Interviewer: The target is the transcriptional coactivator p15 (PC4) C-terminal domain-containing protein from Desulfobacca acetoxidans.

Target sequence: MVKDHDIQVGEVVKSARQTLRFSLRIFKGTKFIDIRTFSPLTEGGEPKPTAKGVSVPPHLWPEFRKVLARVDKALCEQKWLDEEDLCGDEG

Starting nanobody, numbered sequentially: QVQLQESGGGLVQAGGSLRLSCAASGQTSSTFAMGWFRQAPGKEREFVALIMFIPGGTYYADSVQGRFTISRDNAETTVYLQMNSLKPEDTAVYYCAALTDDEDNPDDFPIYWGQGTQVTVSS

Co-folded model of the target and the binder:
């Protein structure tokens, strides 16, 4: 029986109190990538998962990455971002 | 509005066990997690355990890991905290918490609290 598992991969800071956490999880035998807002439940407490997030099956991750690249391109075209490392790609 | 009712607290000798229960009622459809906090006299309320309903998962404070187990009754909105190998340091009022999703304020996660149940661990 596969044990539940939670490997924190990284975080993006959303605000003073909240982060967007990327994790590799196994829960009741199911593997998924979890991308989720974490927030303290009480003042000064350790951040805990909230309802705001998505779970991605691992087999969909390659396509997910391709769509993220299209988001990069769209952000540059709309001029919401102006970062050279995102918008300067010669590919 | 979520109402929470704790039960199962009491006096127990060190090394003993207790099982706390928390029944949720009212408007429970927005509840995505339930858990337990505790507060000893003169201290701030501290996290003990959390069970996420979706996508699932259990989380524990380091001080109780391996001794306490949070679980949920699949048929009802009731969660349990099985507390084993109790120590005098576990003495506190234990509060059940329900974490809810606020559709109108998506960055807010209102917490509903029970009235608390006293756990006393004598040496």
């Amino acid at each position: 029986m596969v044990k539940d598992h939670d490997i924190q991969v990284g975080e993006v800071v959303k605000s003073a109190r909240q982060t967007l956490r990327f994790s590799l999880r196994i829960f009741k035998g199911t593997k998924f990538i979890d991308i989720r807002t974490f927030s303290p439940l009480t003042e000064g407490g350790e951040p805990k998962p909230t309802a705001k997030g998505v779970s991605v099956p691992p087999h969909l991750w390659p396509e997910f990455r391709k769509v993220l690249a299209r988001v990069d391109k769209a952000l540059c075209e709309q001029k919401w971002l102006d970062e050279e490392d995102l918008c300067g790609d010669e590919g | 509005q979520v109402q929470l009712q704790e039960s199962g607290g009491g006096l127990v000798q060190a090394g003993g066990s207790l099982r706390l229960s928390c029944a949720a009622s009212g408007q429970t459809s927005s509840t995505f997690a339930m858990g337990w906090f505790r507060q000893a006299p003169g201290k701030e309320r501290e996290f003990v355990a959390l069970i996420m309903f979706i996508p699932g998962g259990t989380y524990y404070a380091d001080s109780v890991q391996g001794r306490f187990t949070i679980s949920r009754d699949n048929a009802e909105t009731t969660v349990y905290l099985q507390m084993n190998s109790l120590k005098p340091e576990d003495t506190a009022v234990y509060y059940c918490a329900a974490l809810t999703d606020d559709e109108d304020n998506p960055d807010d996660f209102p917490i509903y609290w029970g009235q608390g149940t006293q756990v006393t661990v004598s040496s």

Designer: All structures and binding changes here are computed predictions rather than measurements.

Interviewer: Round one combines p.Phe32Tyr, p.Met52Leu and p.Thr58Tyr. The binder's CDR1 Phe32 rests on target Thr50 and Ala51. In CDR2, Met52 meets target Pro49, while Thr58 has no stable partner.

Designer: Predicted affinity decreases sharply, so the starting design remains the reference. No reliable pose emerges, and the contacts don't explain the loss.

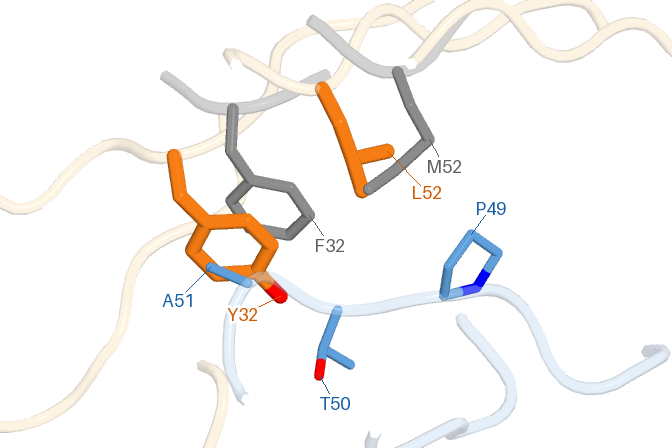
Binder p.Phe32Tyr and p.Met52Leu near target Pro49, Thr50 and Ala51, with old side chains gray, new ones orange and target residues blue. Throughout, dashed lines are the polar contacts of just the one model drawn; the text goes by what most predictions agree on, which may be fewer bonds.

Interviewer: What about p.Gly57Val with p.Phe109His? Gly57 grazes target Arg25 and Phe27; CDR3's Phe109 lies against target Thr50 and Lys52.

Designer: The pair is predicted to be strongly deleterious, with placement uncertain. Valine may crowd the loop, or the more polar histidine may pack poorly.

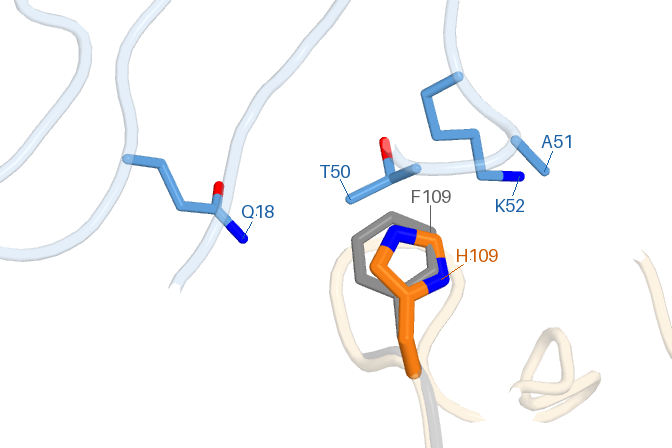
Binder p.Phe109His, overlaid on the reference pose, near target Thr50 and Lys52.

Interviewer: And p.Gly56Arg? This CDR2 glycine hydrogen-bonds through its backbone to target Arg25.

Designer: Predicted affinity decreases, and the pose is unresolved. Glycine may allow a backbone shape that other residues resist.

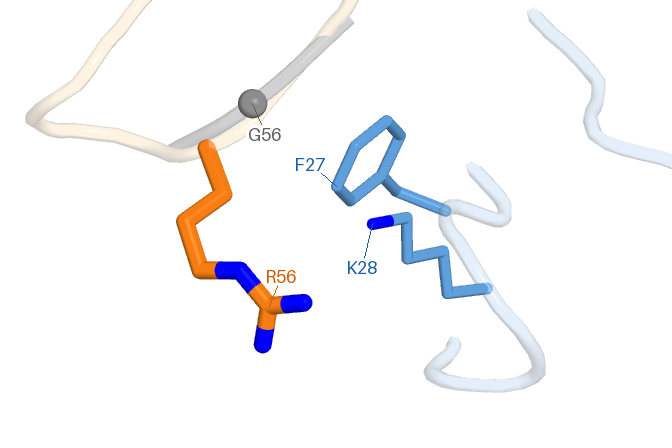
Binder p.Gly56Arg near target Phe27 and Lys28.

Interviewer: Next is p.Tyr59Thr, where the CDR2 ring leans on target Pro49.

Designer: It is predicted to be deleterious, without a dependable pose. Aromatic rings stack well on proline, and threonine probably cannot replace that surface.

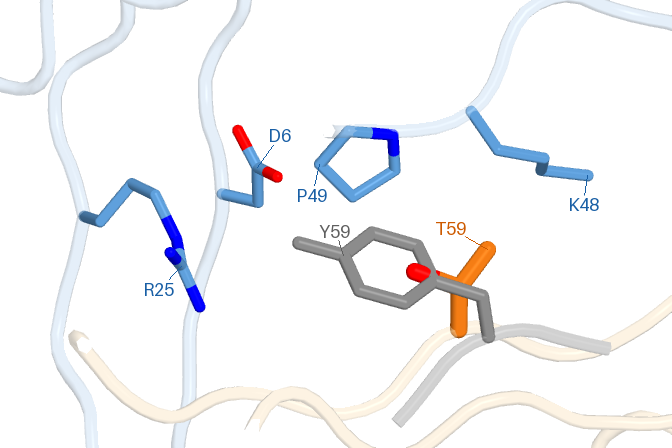
Binder p.Tyr59Thr near target Lys48 and Pro49.

Interviewer: Take p.Pro55Arg with p.Gly56Ser. CDR2's Pro55 nestles against target Phe32 and Arg36, and Gly56 bonds to target Arg25.

Designer: Predicted affinity decreases steeply, and no clear arrangement emerges. Losing proline and glycine together could reshape the turn, besides bringing positive charge near the target's arginines.

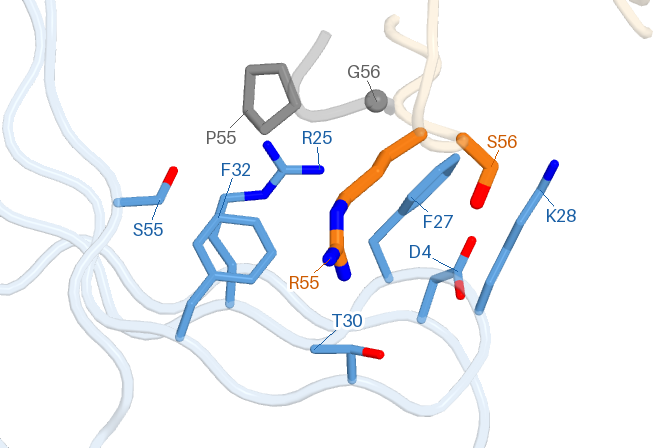
Binder p.Pro55Arg and p.Gly56Ser, overlaid on the reference pose, near target Arg25, Phe27 and Phe32.

Interviewer: How does p.Tyr59Arg fare, again replacing the ring on target Pro49?

Designer: It is predicted to be highly deleterious, with no trustworthy pose. Length apparently cannot replace the ring, and target Arg25 and Lys48 may repel the added charge.

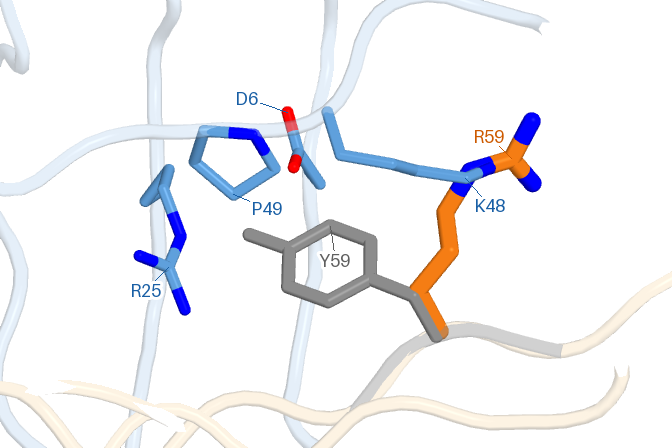
Binder p.Tyr59Arg, overlaid on the reference pose, near target Arg25, Lys48 and Pro49.

Interviewer: Now p.Gly56Leu, p.Asp107Ser and p.Phe109Tyr. Gly56 bonds to target Arg25, CDR3's Asp107 makes a backbone hydrogen bond with target Gln18, and Phe109 covers target Thr50 and Lys52.

Designer: A large decrease in affinity is predicted, and the binder's position is unclear. Losing Gly56 is a plausible cause, though the other substitutions could contribute.

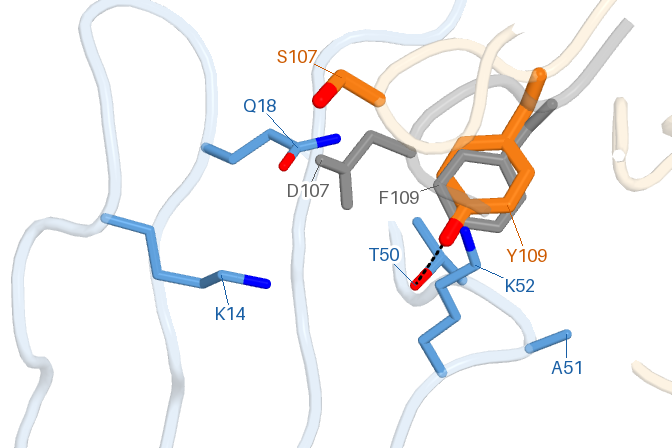
Binder p.Phe109Tyr and p.Asp107Ser near target Gln18, Thr50 and Lys52.

Interviewer: What does p.Gly57Ala do alone, where glycine just brushes target Arg25 and Phe27?

Designer: That single methyl group is predicted to be strongly deleterious, leaving no convincing pose. Such light contacts don't explain it; the loop may need glycine's flexibility or small size.

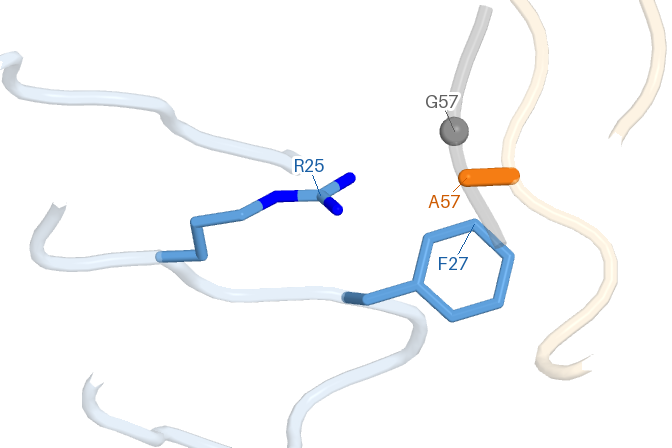
Binder p.Gly57Ala near target Arg25 and Phe27.

Interviewer: Consider p.Pro55Arg with p.Asp101Tyr. Pro55 sits on target Phe32 and Arg36, while CDR3's Asp101 touches target Ala51 and forms a salt bridge with target Lys52.

Designer: Predicted affinity decreases greatly, and placement is again doubtful. Tyrosine cannot form that salt bridge, and arginine lacks proline's rigidity, so either could be responsible.

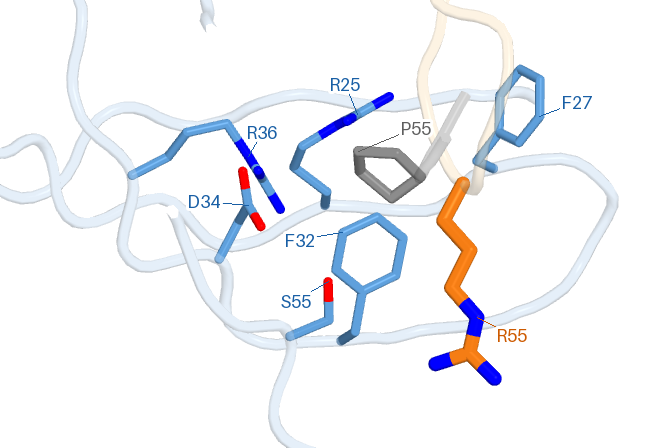
Binder p.Pro55Arg, overlaid on the reference pose, near target Phe32, Asp34 and Arg36.

Interviewer: And p.Met52Phe with p.Ile111Asp? Met52 contacts target Pro49, and CDR3's Ile111 contacts target Leu41.

Designer: Together they are predicted to be severely deleterious, with no settled pose. A carboxylate is a poor partner for leucine, and phenylalanine may be too bulky at 52.

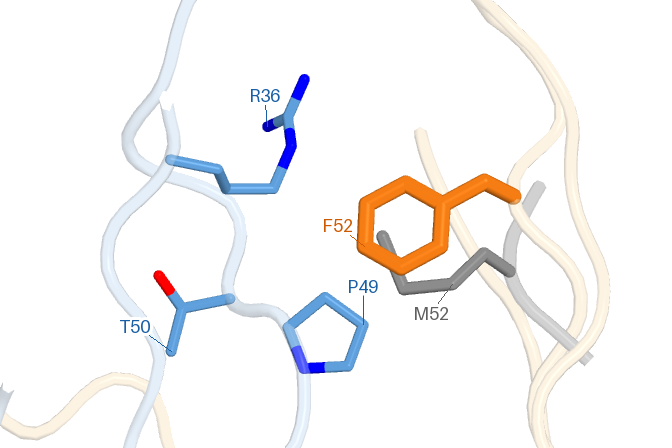
Binder p.Met52Phe near target Arg36, Pro49 and Thr50.

Interviewer: What of p.Asp107Asn, at the backbone hydrogen bond to target Gln18?

Designer: It is predicted to be neutral, so the reference stands. Asparagine keeps the bond, suggesting that the negative charge is dispensable here.

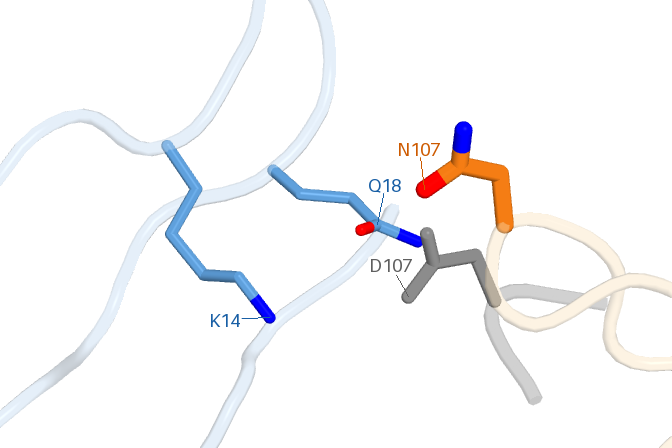
Binder p.Asp107Asn near target Lys14 and Gln18.

Interviewer: Then come p.Leu99Ile and p.Ile111Trp, both at CDR3 residues touching target Leu41.

Designer: Predicted affinity decreases, and the pose is unreliable. Both remain hydrophobic, so shape may matter, with tryptophan perhaps overfilling the space.

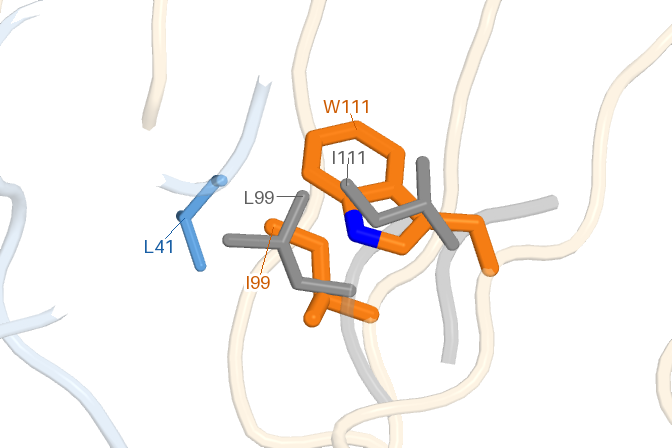
Binder p.Ile111Trp and p.Leu99Ile near target Leu41.

Interviewer: In CDR2, what about p.Leu50Phe, p.Met52Leu and p.Ile54Asp? Leu50 and Met52 both meet target Pro49; Ile54 has no lasting contact.

Designer: This set is predicted to be beneficial and becomes the reference. Phe50 spans target Leu41, Lys48 and Pro49, Leu52 stays on Pro49, and Asp54 skims target Arg36. Broader packing and a negative charge near arginine could both help, but their effects cannot be separated.

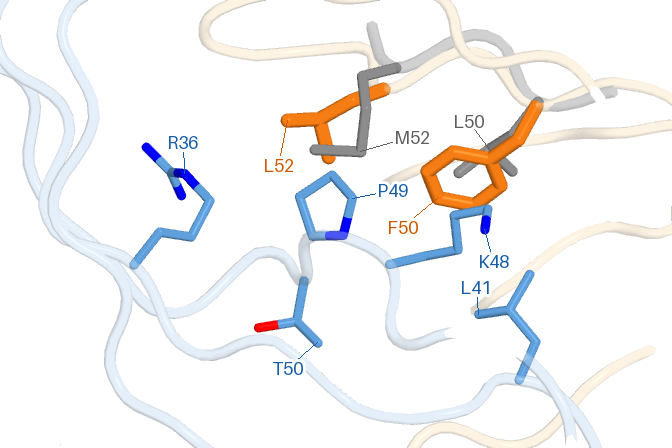
Binder p.Leu50Phe and p.Met52Leu near target Leu41, Lys48 and Pro49.

Interviewer: On that background come p.Tyr59Val, p.Leu99Met and p.Asp101Phe. Tyr59 now lies against target Lys48 and Pro49, Leu99 meets target Leu41, and Asp101 pairs with target Lys52.

Designer: Predicted affinity decreases substantially, with no credible pose. That fits the earlier costs of removing the Tyr59 ring, although the salt bridge is sacrificed too.

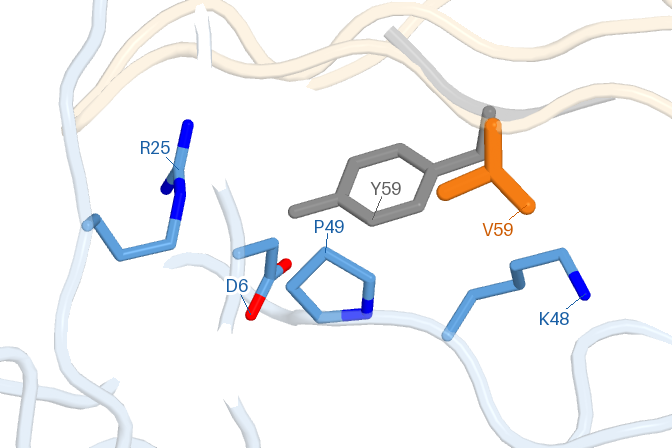
Binder p.Tyr59Val, overlaid on the reference pose, near target Lys48 and Pro49.

Interviewer: What happens with p.Phe32Tyr and p.Thr58Tyr now? Binder Phe32 rests on target Thr50 and Ala51, and Thr58 lightly touches target Phe27.

Designer: Predicted affinity increases, and both join the reference. Tyr32 keeps the same partners, while Tyr58 packs against target Phe27, a plausibly helpful aromatic pairing. Binder Phe47 gains target Leu41, and Phe109 loses a contact with target Ser39. All three substitutions from round one are now present, so their effect seems to depend on having Phe50, Asp54 or both.

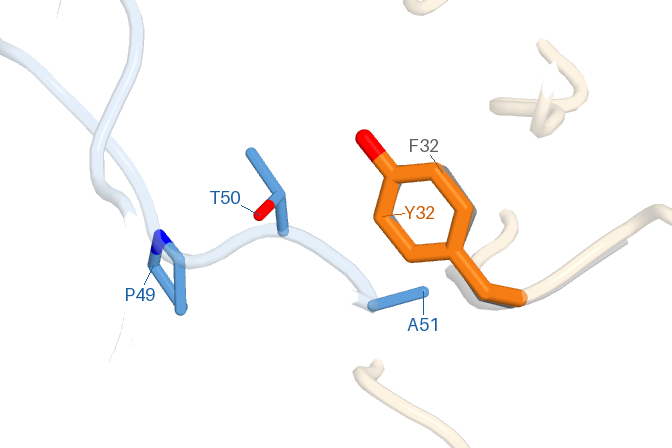
Binder p.Phe32Tyr near target Pro49, Thr50 and Ala51.

Interviewer: How about p.Leu99Arg, replacing a leucine that lies against target Leu41?

Designer: The substitution is predicted to be neutral and isn't kept. Arg99 still contacts target Leu41 and hydrogen-bonds to the backbone of target Pro40, while binder Trp113 gains target Thr42. The cost of partly burying a charge may offset those additions.

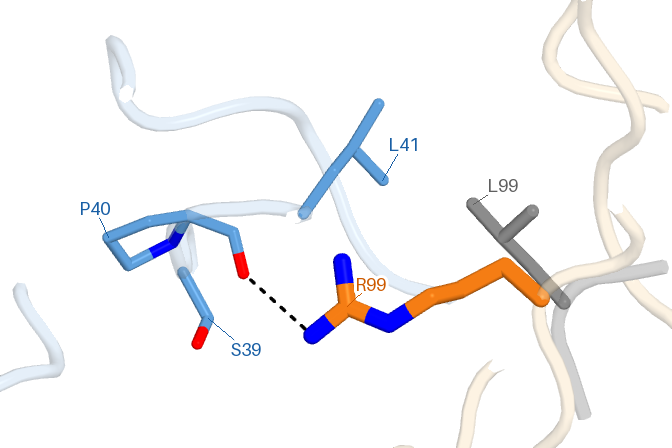
Binder p.Leu99Arg near target Ser39, Pro40 and Leu41.

Interviewer: And p.Leu52Asn with p.Asp54Glu? Leu52 sits on target Pro49, and Asp54 only grazes target Arg36.

Designer: They are predicted to be strongly deleterious, leaving the pose undetermined. Polar asparagine probably suits the proline poorly, though the longer glutamate may also interfere.

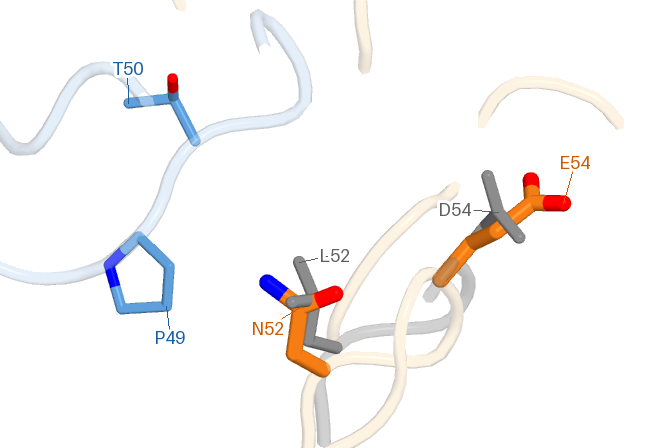
Binder p.Leu52Asn and p.Asp54Glu near target Pro49 and Thr50.

Interviewer: What about p.Leu99Val, at that same contact with target Leu41?

Designer: Predicted affinity increases, making this the reference. Val99 still meets target Leu41, binder Phe109 regains target Ser39, and Trp113 reaches target Thr42. The smaller side chain may let its neighbors settle closer, although Trp113 made that contact with arginine too.

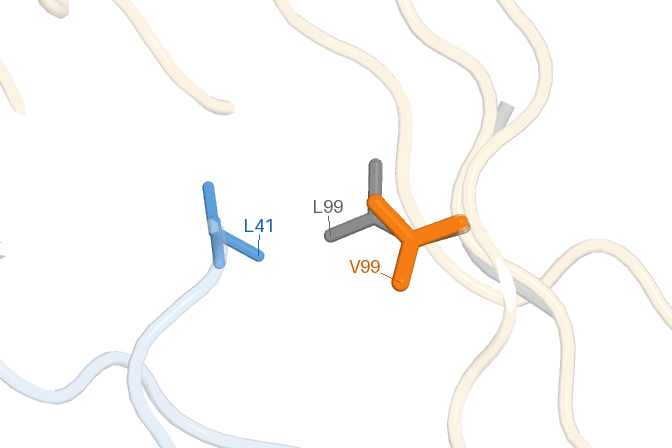
Binder p.Leu99Val near target Leu41.

Interviewer: Which design is best overall?

Designer: That one, carrying p.Phe32Tyr, p.Leu50Phe, p.Met52Leu, p.Ile54Asp, p.Thr58Tyr and p.Leu99Val. Its predicted affinity is far above the start's, and its interface is modelled with confidence.

Its sequence is: QVQLQESGGGLVQAGGSLRLSCAASGQTSSTYAMGWFRQAPGKEREFVAFILFDPGGYYYADSVQGRFTISRDNAETTVYLQMNSLKPEDTAVYYCAAVTDDEDNPDDFPIYWGQGTQVTVSS

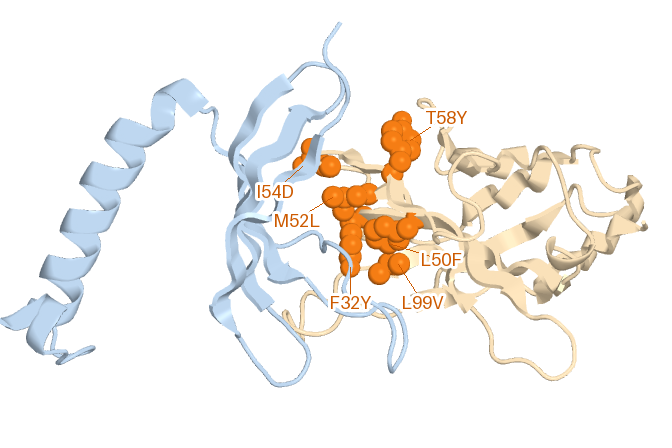
The final complex, with the target pale blue, the binder pale orange and substituted side chains as orange spheres.

Interviewer: So what does this target want from a binder?

Designer: The predictions favor hydrophobic and aromatic cover over two target loop segments. Around target Leu41 and Thr42, that comes from the binder's framework Phe37, Phe47 and Trp113, together with Ile111 and a compact valine at 99. Along target Lys48 to Lys52, it comes from rings at binder positions 32, 50, 59 and 109, plus leucine at 52.

Against the target's strands, they favor binder Tyr58 on Phe27, Pro55 on Phe32 and Arg36, and glycines at 56 and 57, the former bonding to Arg25. Binder position 107 reaches target Gln18 through its backbone and accepts aspartate or asparagine. The Asp101 salt bridge is not among the final contacts, so its importance is uncertain.

The clearest things to avoid are replacing either glycine or removing the Tyr59 ring. With evidence only from combinations, the predictions also discourage arginine at 55, asparagine or phenylalanine at 52, histidine or tyrosine at 109, and charge or extra bulk at 111.